Interviewer: The target is a response regulatory domain-containing protein from Chloroflexota.

Target sequence: MVAYGTNRNINELQTVLIISRDVELVSLWETFFEQKNYRVVSEATAVRGLQSAQMLTPALILLNFDGSLPLEEQLEICQSVRLTTDGTLILLAPERDKLEIAKYYRAGVDEYISTPISPMALVIKCVTWLARQDWIVPRRQPIQVFV

Starting binder: MSEEEQEKFLRLFDELVPKFPDENDPEQRELLAEFREFLTSPHKDPDEFSKALDLFEKLLDKHDFTSDDSSVDQLFFEILDGILDLHEDFRRSQ

Designer: Every structure and binding effect here is predicted by computation, not measured in a laboratory.

Interviewer: The first mutant is L53Q+R91E. Binder L53 rests against target A131, R132 and W135, while binder R91 salt-bridges target D134 and sits near target R8. Is predicted binding gained or reduced?

Designer: Greatly reduced. Q53 hydrogen-bonds to the target backbone at T128 and R132 but leaves A131, and E91 hardly reaches D134. Burying a polar amide and losing a charge pair may both be costly.

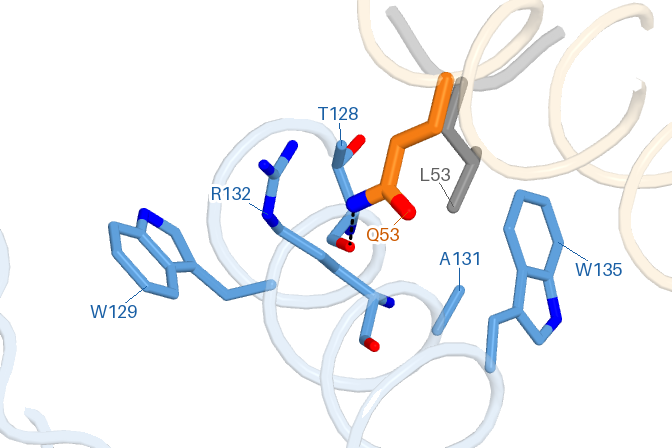
L53Q near target R132 and W135, with the old side chain gray, the new one orange and target residues blue. The close-ups each come from a single predicted structure, whose polar contacts are dashed; the text goes by what most predictions agree on, which may be fewer bonds.

Interviewer: In E57M+L60R+L84H, the original glutamate touches target T128 and pairs with R132, and the leucines touch target I124 and W135, respectively. True or false: relative to the parent sequence, this is predicted to favor binding.

Designer: False; it is expected to disfavor binding strongly. The pose shifts, M57 has no salt bridge, and H84 only grazes the target. R60 makes hydrogen bonds but lies beside target K125, where repulsion is likely.

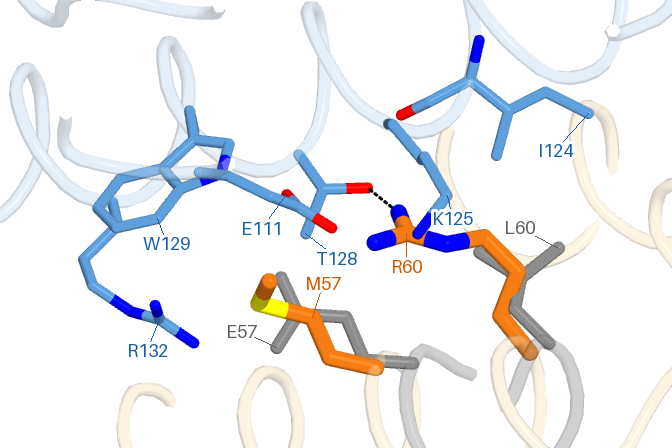
L60R and E57M with target I124, K125, T128 and R132.

Interviewer: F49Q+I83Y replaces two residues that lean on target W135. Does it strengthen or weaken the modelled complex?

Designer: Weakens it. Q49 finds no lasting contact, and Y83 meets target T128 and A131 in a shifted pose that separates binder D54 from target R132. Less nonpolar cover for the tryptophan probably contributes.

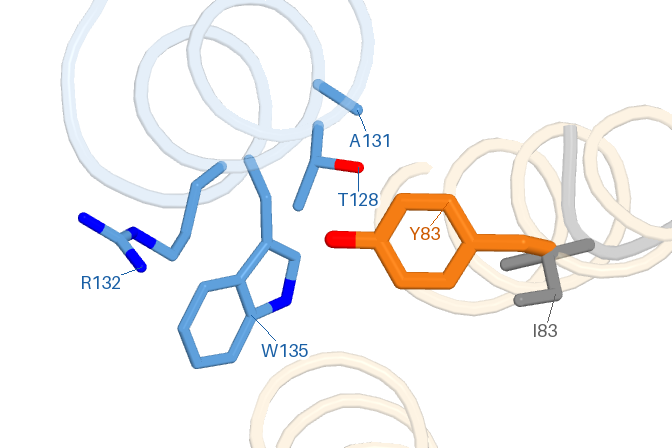
I83Y with target T128, A131 and W135.

Interviewer: Binder L53 touches target A131, R132 and W135, and binder L80 touches target I124 and V127. Does L53I+L80N improve predicted binding, or is it a liability?

Designer: It's a major liability. I53 contacts target T128 and W135, while N80 hydrogen-bonds to target K36 but loses V127. An amide probably suits that greasy patch poorly, and isoleucine's different branching may add to the cost.

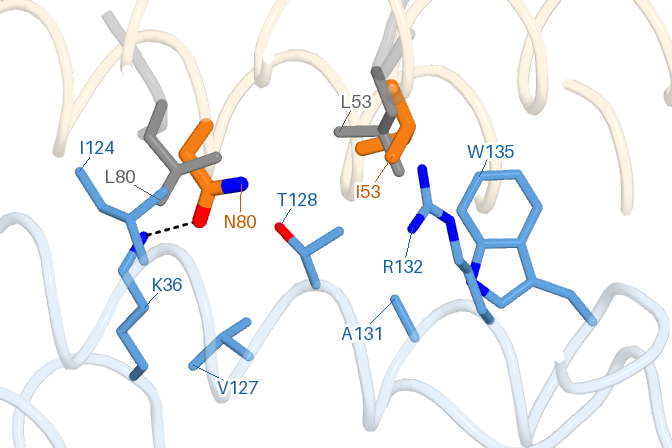
L53I and L80N with target K36, I124, V127 and W135.

Interviewer: Binder D61 just brushes target K125, and binder F65, in a loop, brushes target I117 and S118. Is predicted binding gained or reduced with D61E+F65Y?

Designer: Neither; it's about the same, so the parent sequence stays. Y65 lies against target I117 and K125 and bonds backbone to backbone with S118. E61 approaches the like charge of target E111, possibly cancelling any benefit.

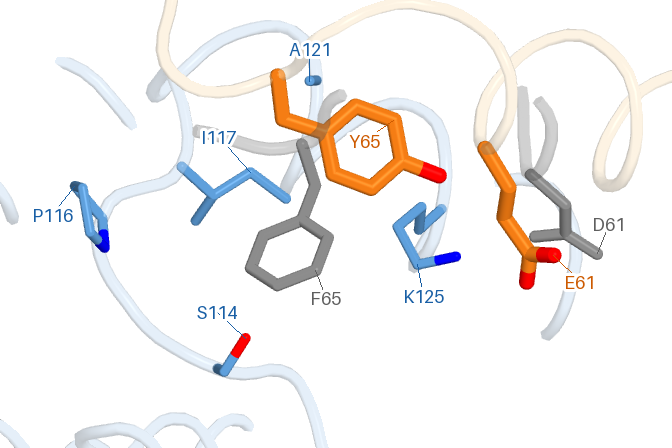
F65Y and D61E with target I117, A121 and K125.

Interviewer: Binder F56 and L80 both contact target I124, with L80 also reaching V127. True or false: F56E+L80F is predicted to favor binding.

Designer: False; it is expected to disfavor it. F80 keeps both partners and adds target T128, but E56 nearly loses I124. A carboxylate is probably a poor substitute for a ring there, although the bulkier F80 could share the blame.

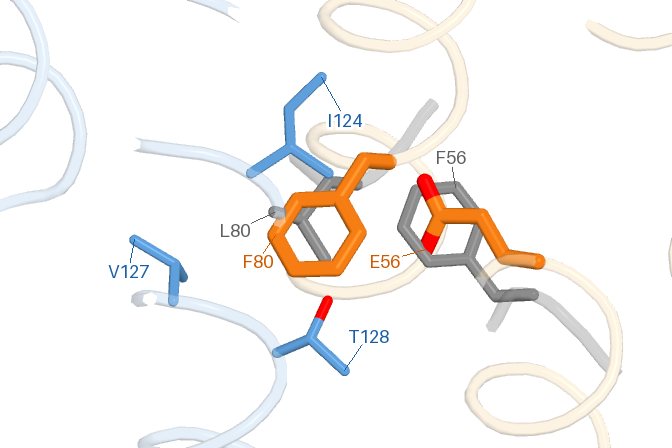
L80F and F56E with target I124, V127 and T128.

Interviewer: Binder D54 salt-bridges target R132, and binder L80 covers target I124 and V127. Does D54Q+L80M strengthen or weaken the modelled complex?

Designer: Weakens it. M80 retains the leucine's partners, but Q54 has no stable contact, so the missing charge is a plausible cause. Binder F77 also loses target F32 and its hydrogen bond to K36.

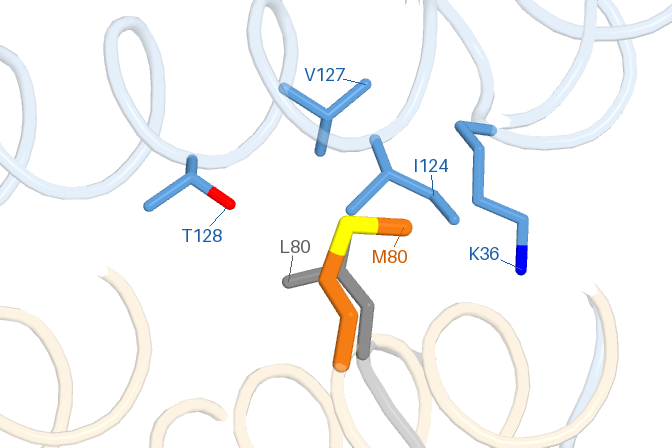
L80M with target K36, I124 and V127.

Interviewer: Binder F65 skims target I117 and S118, binder F76 skims target I124, and binder I83 rests on target W135. Does F65V+F76R+I83Y improve predicted binding, or is it a liability?

Designer: It's a severe liability. The binder cannot be placed reliably, so contacts offer no explanation. Swapping an aromatic ring for a charge at 76 might disturb the binder's own packing.

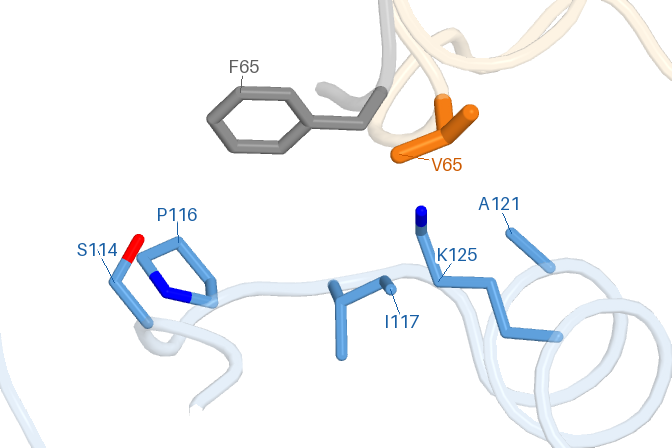
F65V with target P116, I117 and A121.

Interviewer: L53H+D81T changes the leucine against target A131, R132 and W135, and the aspartate paired with target K36. Is predicted binding gained or reduced?

Designer: Sharply reduced, and no trustworthy arrangement emerges. Histidine is more polar than leucine and threonine cannot form a salt bridge, so either could be responsible.

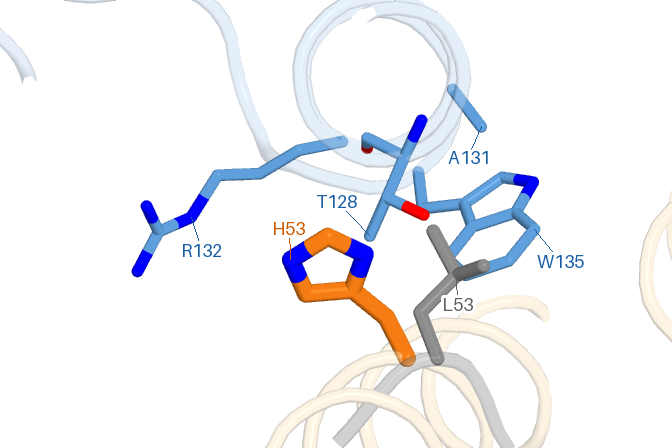
L53H with target A131, R132 and W135.

Interviewer: L53Y+F77L changes that same leucine and a phenylalanine spanning target F32, Q35, K36, M120 and I124. True or false: this is predicted to favor binding.

Designer: False; computed binding gets worse. In a shifted pose, Y53 loses target W135, and L77 reaches only K36 and I124. Leucine seems too small to fill the ring's place, though its effect isn't isolated.

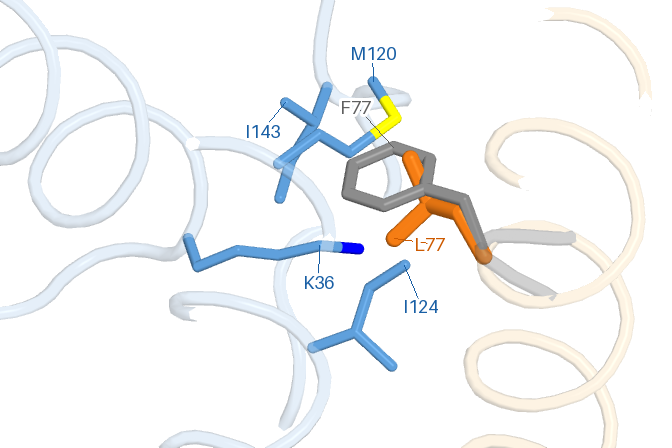
F77L with target K36, M120 and I124, the old binder overlaid on the new pose.

Interviewer: Binder D73 hydrogen-bonds to target S118 and touches M120. Binder H87 rests on target W135 and hydrogen-bonds to it. Does D73E+H87K strengthen or weaken the modelled complex?

Designer: Strengthens it, and this mutant becomes the parent sequence. E73 keeps the S118 bond, while K87 stays against W135 and adds a salt bridge to target D134. That pairing may help, though the mutations come together. Packing also rearranges: the tryptophan gains binder P46 and F90 as it loses L53 and L84.

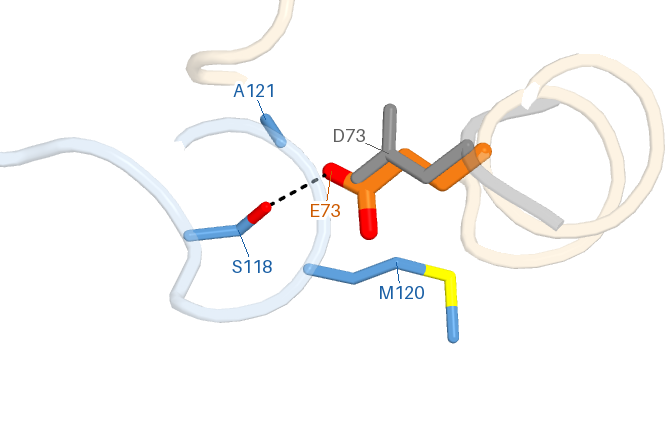
D73E with target S118, M120 and A121.

Interviewer: Binder F49 now touches target A131 and W135, binder D81 pairs with target K36, and binder L84 touches target V127. Does F49M+D81Q+L84W improve predicted binding, or is it a liability?

Designer: It's a liability. The binder docks differently, with M49 disengaged and Q81 and W84 over by target S118. Losing a ring and a salt bridge while adding bulk at 84 may undermine the original fit.

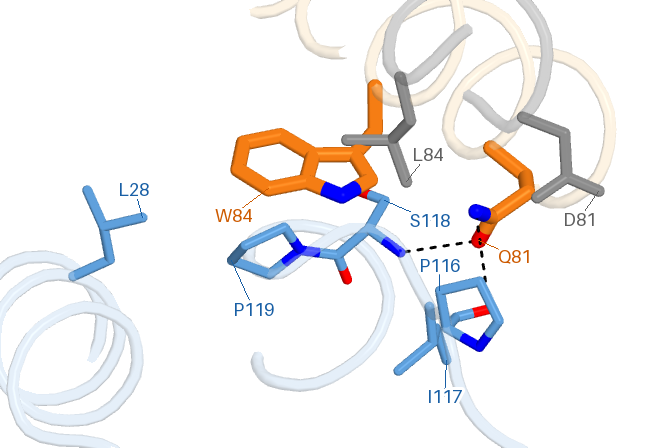
L84W and D81Q with target L28, I117, S118 and P119, the old binder overlaid on the new pose.

Interviewer: Binder L53 contacts target A131 and R132. Binder R91 holds target D134 by a salt bridge and a hydrogen bond, and touches W135. Is predicted binding gained or reduced with L53I+R91F?

Designer: Reduced. I53 keeps only R132, and F91 has no consistent partner. Phenylalanine cannot replace arginine's polar bonds, and isoleucine again misses A131, suggesting that shape matters at 53.

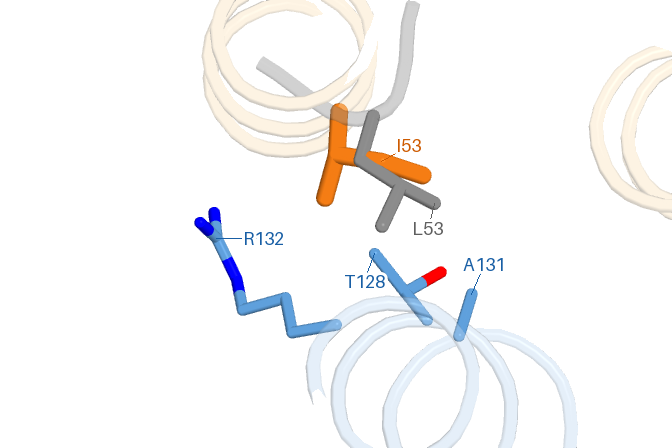
L53I with target T128, A131 and R132.

Interviewer: Binder S50 scarcely meets target R132 and W135, while binder D81 salt-bridges target K36. True or false: S50Y+D81S is predicted to favor binding.

Designer: False; it is expected to disfavor it. Y50 nestles against target R132, W135 and I136 and bonds to the R132 backbone, but S81 offers K36 only a hydrogen bond. The lost charge pair may outweigh the added packing.

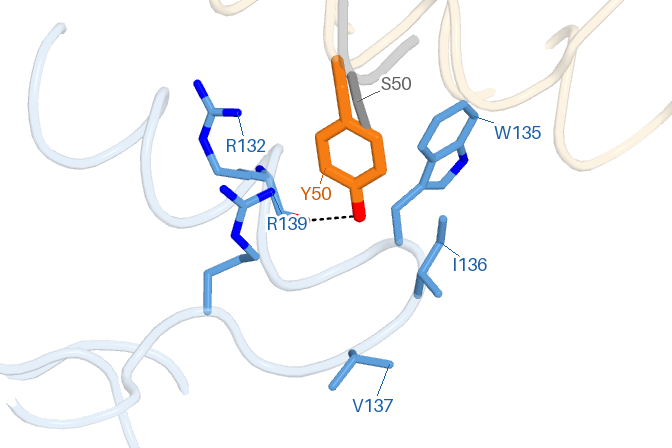
S50Y with target R132, W135 and I136.

Interviewer: In P46K+S50L+E57D, the proline touches target W135 and makes a backbone hydrogen bond to it. The serine grazes target R132 and W135, and the glutamate touches target T128 and pairs with R132. Does this strengthen or weaken the modelled complex?

Designer: Strengthens it, so all three mutations join the parent sequence. K46 lies along W135, L50 sits against R132, and binder F65 gains a backbone bond with target S118. D57 gives up the salt bridge. The new contacts may more than compensate, but no single mutation can take the credit.

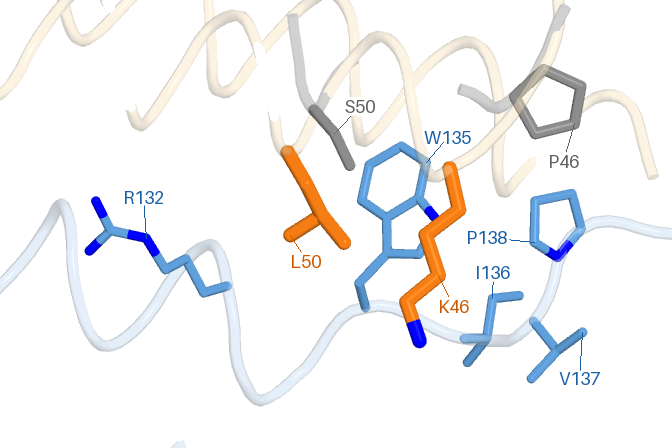
P46K and S50L with target R132, W135 and I136.

Interviewer: Binder K46 touches target W135. In the binder's loop, F65 bonds to target S118 and touches A121, while T66 meets target P116. Does K46R+F65D+T66I improve predicted binding, or is it a liability?

Designer: It's a liability. The pose shifts, with R46 still on W135, but D65 detaches and I66 only brushes A121. Loss of the loop's hold is the likeliest reason.

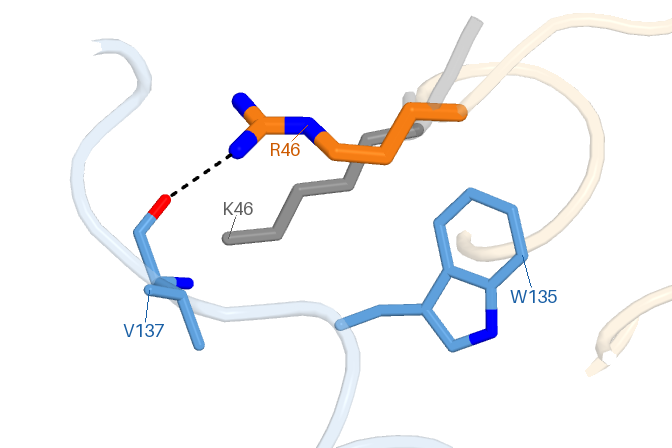
K46R with target W135 and V137, the old binder overlaid on the new pose.

Interviewer: Binder D81 pairs with target K36, binder L84 touches target V127, and binder K87 engages target A131, D134 and W135. Is predicted binding gained or reduced with D81E+L84F+K87R?

Designer: Greatly reduced. Both salt bridges survive and F84 adds target A131, so local contacts don't explain the drop. Three larger side chains may strain the fit elsewhere, since binder F77 loses target F32 and Q35, and binder F65 loses its bond to target S118.

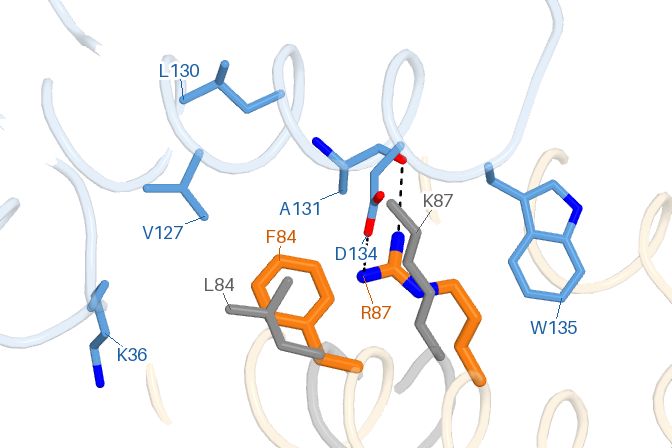
K87R and L84F with target V127, A131, D134 and W135.

Interviewer: Which design comes out best overall?

Designer: The one carrying P46K+S50L+E57D+D73E+H87K. It has a confidently modelled interface and is predicted to bind better than the starting binder.

Final sequence: MSEEEQEKFLRLFDELVPKFPDENDPEQRELLAEFREFLTSPHKDKDEFLKALDLFDKLLDKHDFTSDDSSVEQLFFEILDGILDLKEDFRRSQ

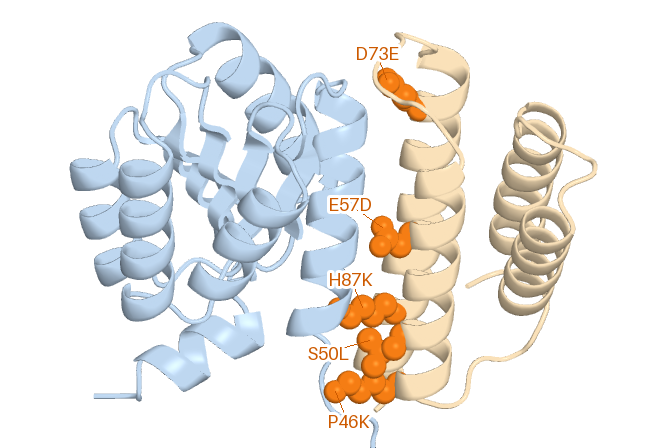
The final complex, with the target pale blue, the binder pale orange and side chains that differ from the start as orange spheres.

Interviewer: What does this target want from a binder?

Designer: The predictions favor two helices presenting a closely fitted nonpolar face. Binder F56, L60, L80 and L84 cover target I124 and V127, and the binder's F77 ring reaches target F32 and M120. Leucines at binder 50 and 53 lie against target R132, while binder F49, F90, K46 and K87 surround target W135.

Around that face, they favor complementary charges: binder D54, D61, D81 and K87 opposite target R132, K125, K36 and D134, respectively. Binder E73 and the F65 backbone hydrogen-bond to target S118. The salt bridge from binder 57 appears dispensable.

Because every mutant combines changes, individual preferences remain inferences. With that caution, the predictions favor keeping binder L53 and D81, and avoiding polar replacements in the nonpolar face, extra bulk at 84, and like charges beside target K125.